Researcher: How does a nanobody grip a surface where exposed aromatic and aliphatic side chains sit among charges of both signs? That is the problem at this site on a bacterial HNH endonuclease.

The target is: MPIESLPTFTKPARQRWESIPADTRKRLLSNVWCGHCRHETAITHFSGAIKGGDLLLVGQCTACHGDVARVIEGS

The starting nanobody is: DVQLVESGGGLVQPGGSLRLSCAYSGSVRSIEALDWYRQAPGKERELVAGINTDYANYADSTNYADSVKGRFTISRDSAKNTVYLQMNSLKPEDTAVYYCNAYTIRYLESSNYWGQGTQVTVSS

This is the structural model for those sequences.
Amino acid sequence: MPIESLPTFTKPARQRWESIPADTRKRLLSNVWCGHCRHETAITHFSGAIKGGDLLLVGQCTACHGDVARVIEGS
Amino acid sequence: DVQLVESGGGLVQPGGSLRLSCAYSGSVRSIEALDWYRQAPGKERELVAGINTDYANYADSTNYADSVKGRFTISRDSAKNTVYLQMNSLKPEDTAVYYCNAYTIRYLESSNYWGQGTQVTVSS
């Protein structure tokens, strides 16, 4: 249950995320660095929060299941 | 854009130690990985050690080339925007120019930024 199982999105983070066009959200989810695999990967099972004015997604690499994060700048 | 400045290179005898520093600045929040590469004369640039930055304050993860495992240690001081390479038990084969590299993702763009390098010479 990808989207429906993201219970830890804070309200400000969800609002920011949902303000991004759907096509752009899909591209952002596939433009994530995996330090374990040492290449770009897709993120899954992710949560969202606002950190330092940026939207931070934290979840797992679809290839190796290692922890990954994606920063999406607020401005 | 990210700017990188290496320092700490020099001439050292086999078995000796050096500590390299790489000060990084600019669009620091876009950095995903900070790596040390090296290039010996007539050879291709090769990865030595890397650190995946934890912008969200989770622990950084590191990786090493097999030829340096157990001898080199990469570390980062995020308060000083500096990554280090501690090189112990140096061998003549470690002689090279060492480069700091930052891999960045900003918006939907990825980029590599390089420092100018610092020379390490291991010779008796």

Modeller: Every structure and outcome here is a computed prediction, with nothing measured. Numbering runs sequentially along each chain, without an antibody scheme.

Researcher: Mutations are always in the binder. What does Tyr107 to Phe do in CDR3?

Modeller: It is predicted to be neutral, and is not kept. The backbone hydrogen bond to target Arg70 survives, and the ring gains contact with Thr24, so the hydroxyl seems dispensable.

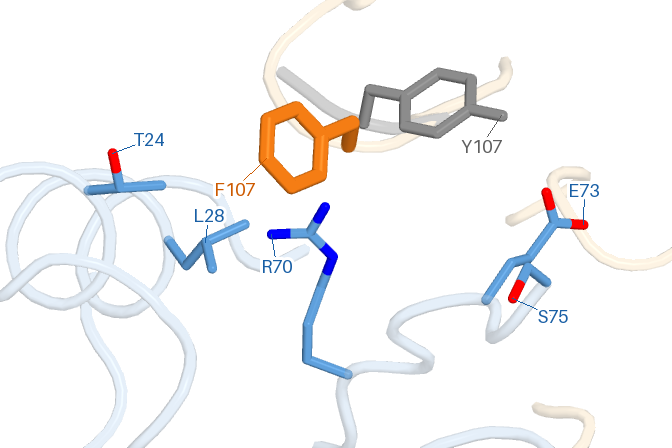
Tyr107 to Phe near target Thr24, Leu28 and Arg70, with the old side chain gray, the new orange and the target blue. Only one of the repeated predictions is pictured each time, with dashes for its possible hydrogen bonds; a bond that most other predictions lack is treated as absent in the text.

Researcher: What about Ala56 to Gly and Asn57 to Asp in CDR2, with Ile105 to Ala in CDR3?

Modeller: Predicted affinity falls sharply, and the binder has no reliable placement. Ile105 lay against target Asn31, Trp33 and Glu40, while the other two only grazed the target. Losing its bulk is a plausible cause, though untested alone.

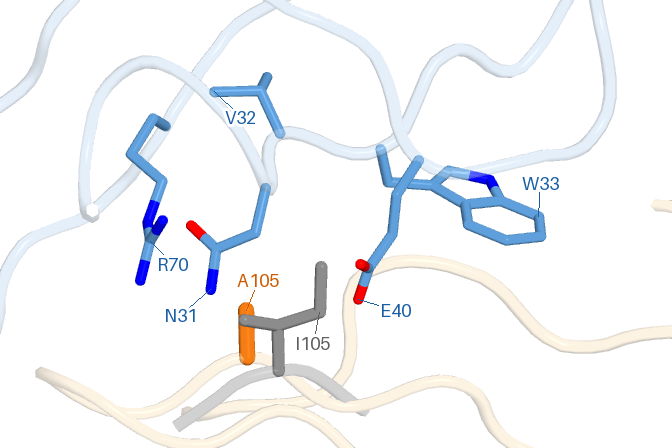
Ile105 to Ala near target Asn31, Trp33 and Glu40.

Researcher: And Asn52 to Tyr in CDR2, with Arg106 to Lys and Tyr107 to Leu?

Modeller: Predicted affinity holds level, so the starting design stays. Tyr52 still meets target Gly35 but lacks asparagine's hydrogen bonds to Trp33, Arg38 and the Gly35 backbone. The salt bridge from 106 to target Glu73 fades, and Leu107 finds no steady partner. New packing between binder Leu47 and target Arg38 may compensate, but the contacts do not really explain the tie.

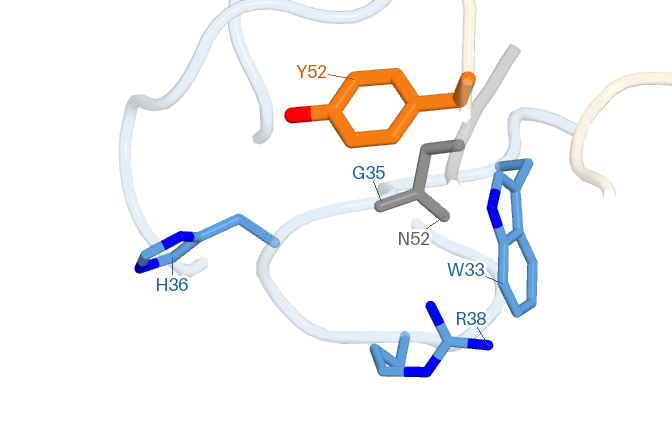
Asn52 to Tyr near target Trp33, Gly35 and Arg38.

Researcher: What happens with Glu32 to Val in CDR1?

Modeller: The modelled interface improves greatly, making this the current lead. Both side chains rest on target Trp33. Valine probably suits the indole better because it offers a compact nonpolar surface with no charge to strip of water.

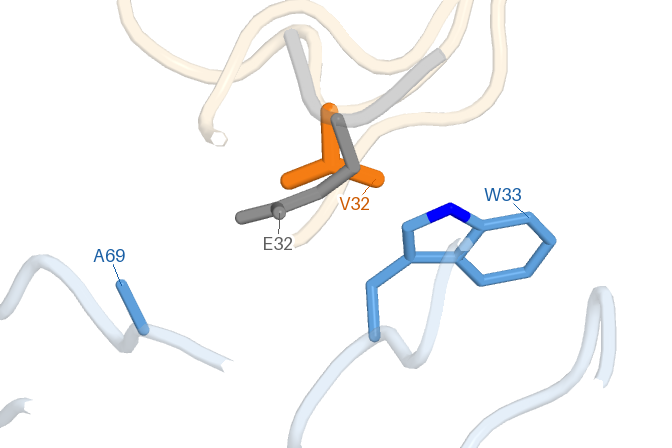
Glu32 to Val near target Trp33 and Ala69.

Researcher: Tyr55 to His, in CDR2?

Modeller: By the model, binding is about as likely as before, and tyrosine stays. In the current lead it packs against target Asp67 and hydrogen-bonds to its backbone, whereas histidine settles on Val71. This position apparently has alternative resting places.

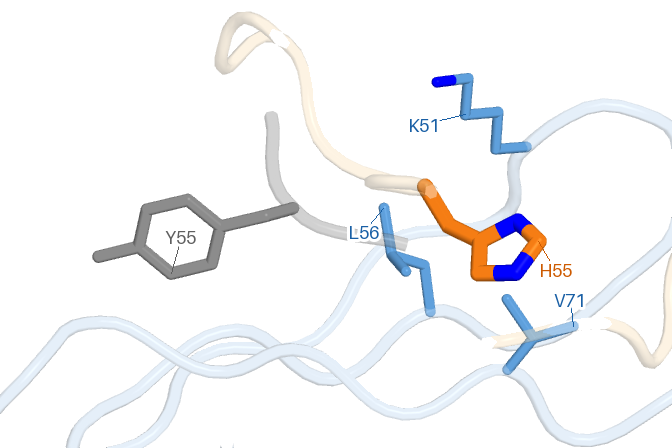
Tyr55 to His near target Lys51, Leu56 and Val71, with the old binder overlaid on the new pose.

Researcher: How about Val32 to Phe, Asp54 to Met in CDR2 and Tyr103 to Arg in CDR3?

Modeller: The combination is predicted to be strongly deleterious. Arg103 loses tyrosine's hydrogen bond to target Glu40 and brings positive charge near Arg38. Phe32 still touches target Trp33, but binder Ala33 and Ile105 lose it, perhaps through crowding. Met54 gains packing on target Val68 and Ala69, without rescuing the set.

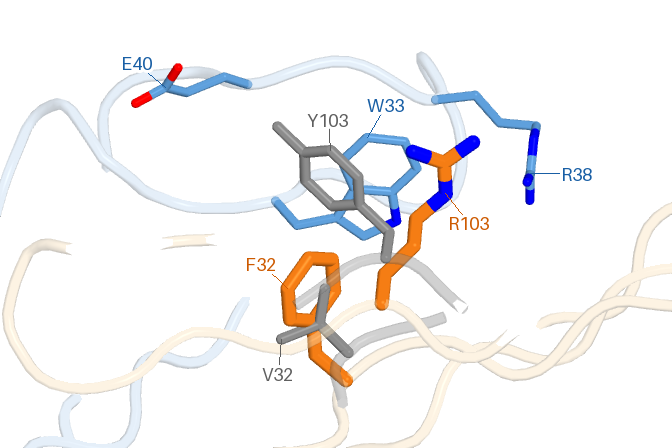
Tyr103 to Arg and Val32 to Phe near target Trp33, Arg38 and Glu40.

Researcher: Suppose we take Val32 to Ala, Ala33 to Pro and Tyr103 to Lys?

Modeller: The binder is far less likely to bind, by the model, and its pose becomes uncertain. All three original residues lay on target Trp33, so disturbing them together probably dismantles that patch.

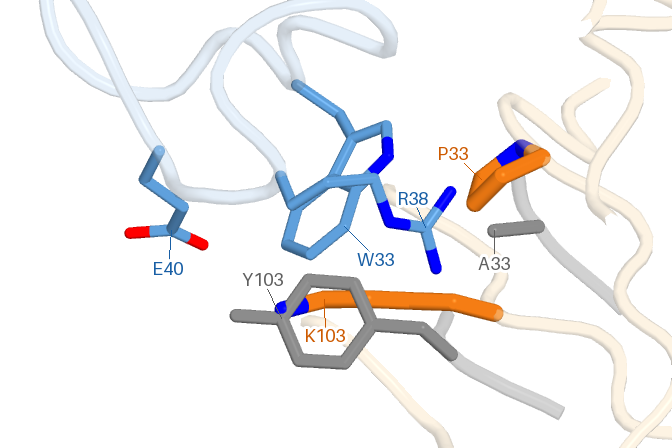
Tyr103 to Lys and Ala33 to Pro near target Trp33, Arg38 and Glu40.

Researcher: What of Arg29 to Lys in CDR1, with Tyr107 to Phe and Glu109 to Tyr in CDR3?

Modeller: Predicted affinity rises, and all three enter the current lead. Lys29 retains the salt bridge to target Asp54. Phe107 trades target Ile72 for Leu28 and adds a backbone hydrogen bond to Asn31, while position 109 only brushes Asn31 either way. Phe107 alone was neutral earlier, so the gain cannot simply be assigned to it.

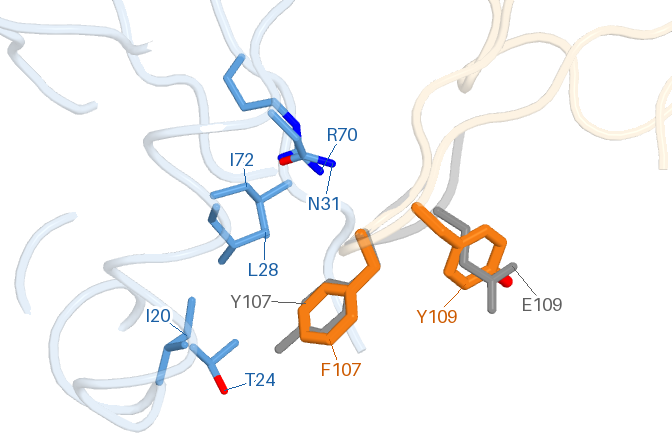
Tyr107 to Phe and Glu109 to Tyr near target Thr24, Leu28, Asn31 and Arg70.

Researcher: Then Asp35 to Gln in CDR1, Asn52 to Glu and Tyr55 to Trp?

Modeller: The modelled interface deteriorates badly. Neutral Gln35 gives up the salt bridge to target Arg38, and Glu52 reproduces none of asparagine's hydrogen bonds. Trp55 moves from target Leu56 and Val71 to Ala69, and binder Asp54 approaches target Asp67, a likely repulsion.

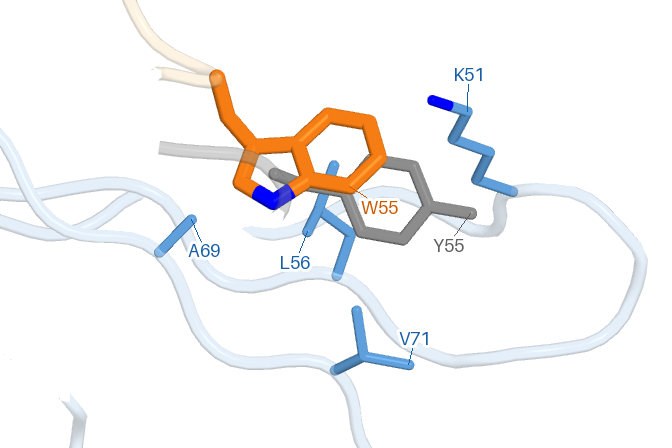
Tyr55 to Trp near target Leu56, Ala69 and Val71.

Researcher: And Tyr103 to Arg, Phe107 to Tyr and Tyr109 to Glu?

Modeller: There is a steep fall in predicted affinity. Arg103 stays on target Trp33 but loses Glu40, while 107 and 109 keep their contacts. Those two mutations merely restore an earlier lead's residues, so suspicion falls on Arg103. A nearby glutamate does not guarantee arginine a salt bridge.

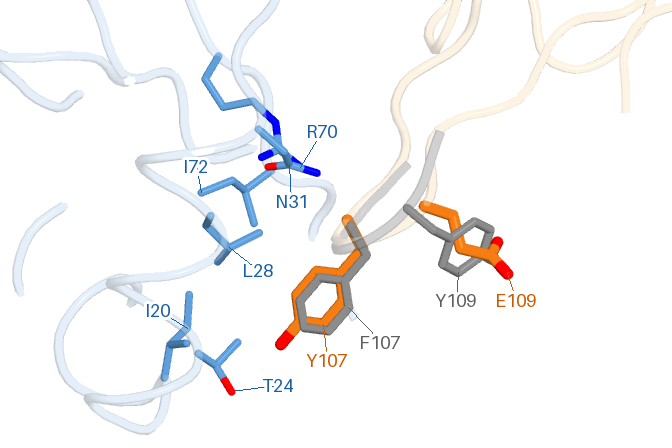
Phe107 to Tyr and Tyr109 to Glu near target Thr24, Leu28, Asn31 and Ile72.

Researcher: What follows from Lys29 to His, Asn52 to Phe and Tyr55 to Trp?

Modeller: This step is predicted to be highly deleterious. His29 loses the salt bridge to target Asp54, and Phe52 packs against target Gly35 and His36 without hydrogen bonds. Trp55 again leaves target Val71, with binder Asp54 close to target Asp67. Tyr52 lost the same bonds in a neutral step, so that loss may not be decisive.

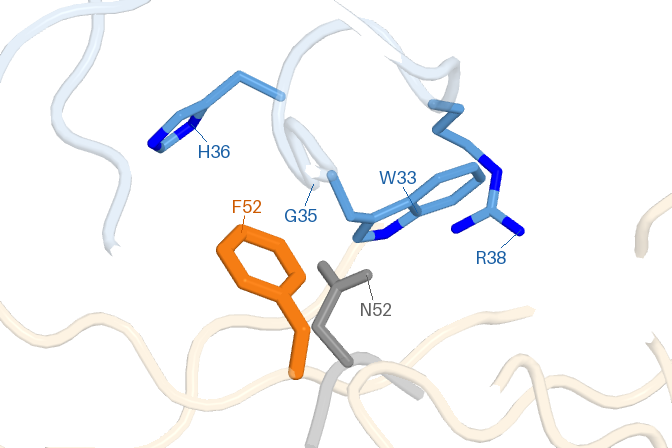
Asn52 to Phe near target Trp33, Gly35, His36 and Arg38.

Researcher: Asp35 to Ala alone?

Modeller: Binding becomes less likely, by the model. The salt bridge to target Arg38 disappears, as does binder Asn52's hydrogen bond to it. The carboxylate may both pair with the arginine and position it for another partner.

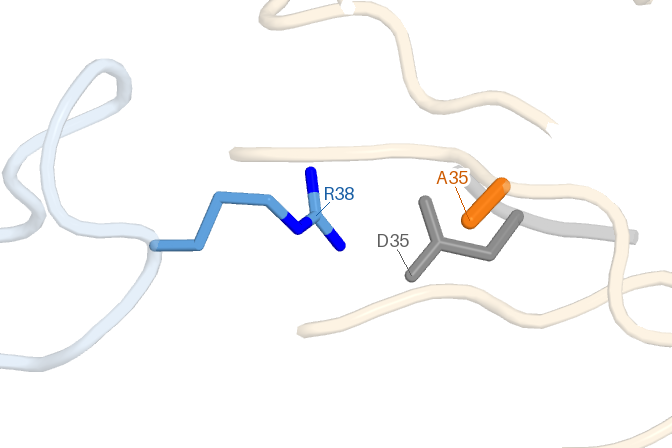
Asp35 to Ala near target Arg38.

Researcher: And Leu108 to Asp, in CDR3?

Modeller: Predicted affinity falls. Leucine packs against Arg27 and Leu28 on a target helix, whereas aspartate forms a salt bridge with Arg27 but abandons Leu28. Nonpolar contact seems worth more here than an ion pair that must compete with water.

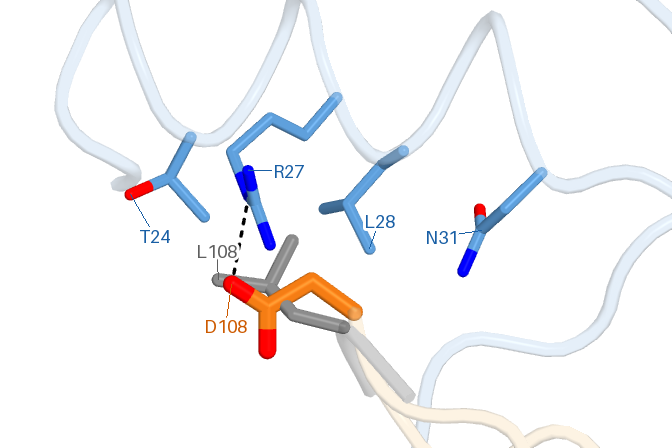
Leu108 to Asp near target Arg27 and Leu28.

Researcher: How do Lys29 to His, Asp35 to Tyr and Tyr55 to Leu fare?

Modeller: The modelled interface deteriorates severely. His29 exchanges the salt bridge to target Asp54 for a hydrogen bond to Glu73. With Tyr35, target Arg38 again loses both its salt bridge and its bond to binder Asn52. Leu55 only skims target Leu56 and Ala69. These losses probably add up.

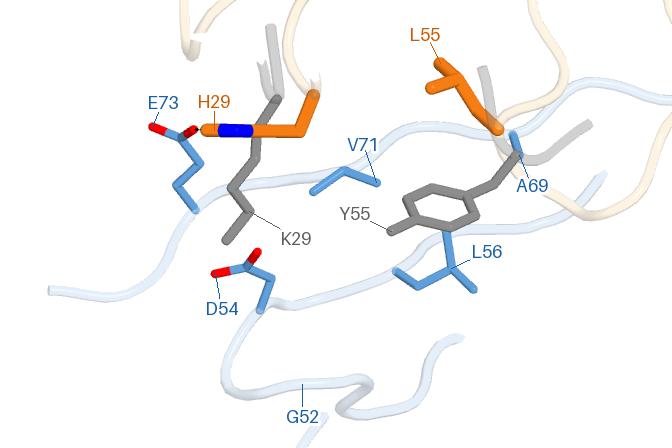
Tyr55 to Leu and Lys29 to His near target Asp54, Leu56, Val71 and Glu73.

Researcher: What about Lys29 to Ser, Val32 to Lys and Ala33 to Pro?

Modeller: Together they make binding much less likely, by the model, and no dependable pose emerges. Serine lacks the charge that paired with target Asp54, lysine puts a charge where valine met Trp33, and proline may distort CDR1. Their shares cannot be separated.

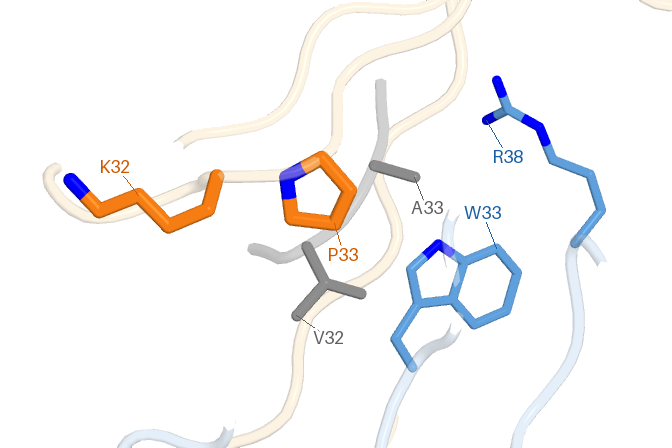
Ala33 to Pro and Val32 to Lys near target Trp33 and Arg38.

Researcher: And Lys29 to Arg, Thr53 to Ile in CDR2 and Leu108 to Ile?

Modeller: The set is predicted to be beneficial and is carried forward. Arg29 forms salt bridges with both target Asp54 and Glu73, and Ile108 preserves the packing on Arg27 and Leu28. Position 53 has no steady contact before or after, although nearby Tyr55 gains a backbone hydrogen bond to target Lys51. Arginine's broader reach may help, but no mutation is isolated.

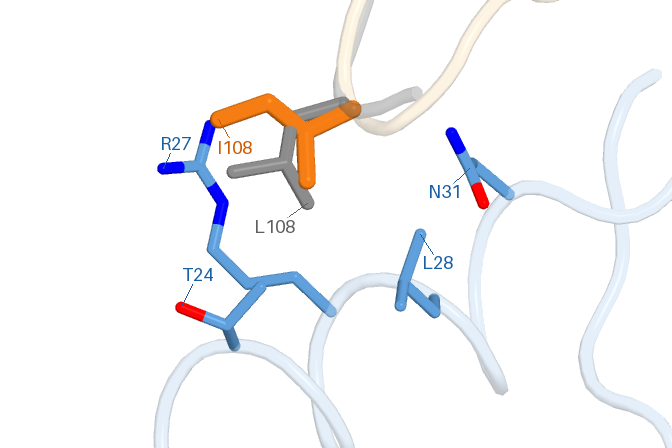
Leu108 to Ile near target Arg27 and Leu28.

Researcher: Which design is best overall?

Modeller: This last one, with a confidently modelled interface and predicted affinity far above the start. It carries Val32, Ile53, Phe107, Ile108 and Tyr109, with Arg29 restored.

Its sequence is: DVQLVESGGGLVQPGGSLRLSCAYSGSVRSIVALDWYRQAPGKERELVAGINIDYANYADSTNYADSVKGRFTISRDSAKNTVYLQMNSLKPEDTAVYYCNAYTIRFIYSSNYWGQGTQVTVSS

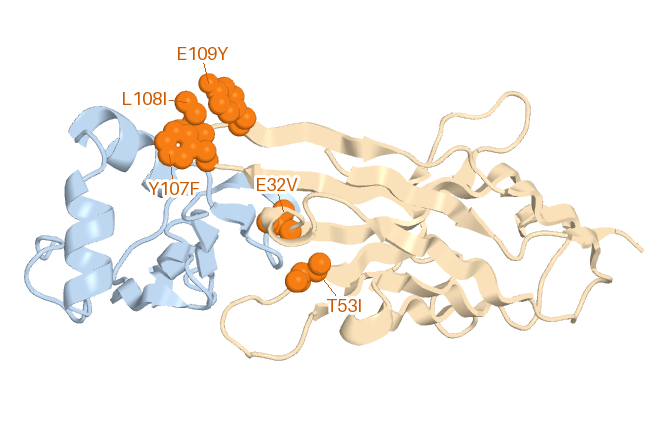
The final complex, with the target pale blue, the binder pale orange and side chains that differ from the start as orange spheres.

Researcher: So what does this target want from a binder?

Modeller: The predictions favor a largely nonpolar cover for target Trp33, built from binder Val32, Ala33, Tyr103 and Ile105, with the tyrosine also hydrogen-bonding to Glu40. Target Arg38 is best served by aspartate at 35, supported by Asn52, and target Asp54 by arginine or lysine at 29. Against the target helix, they favor an aromatic ring at 107 and a branched aliphatic side chain at 108.

They argue against charge at binder positions 32, 103 and 108, and against removing the carboxylate at 35. With weaker evidence, since these came only in combinations, they also disfavor Pro33, Trp55 and trimming Ile105.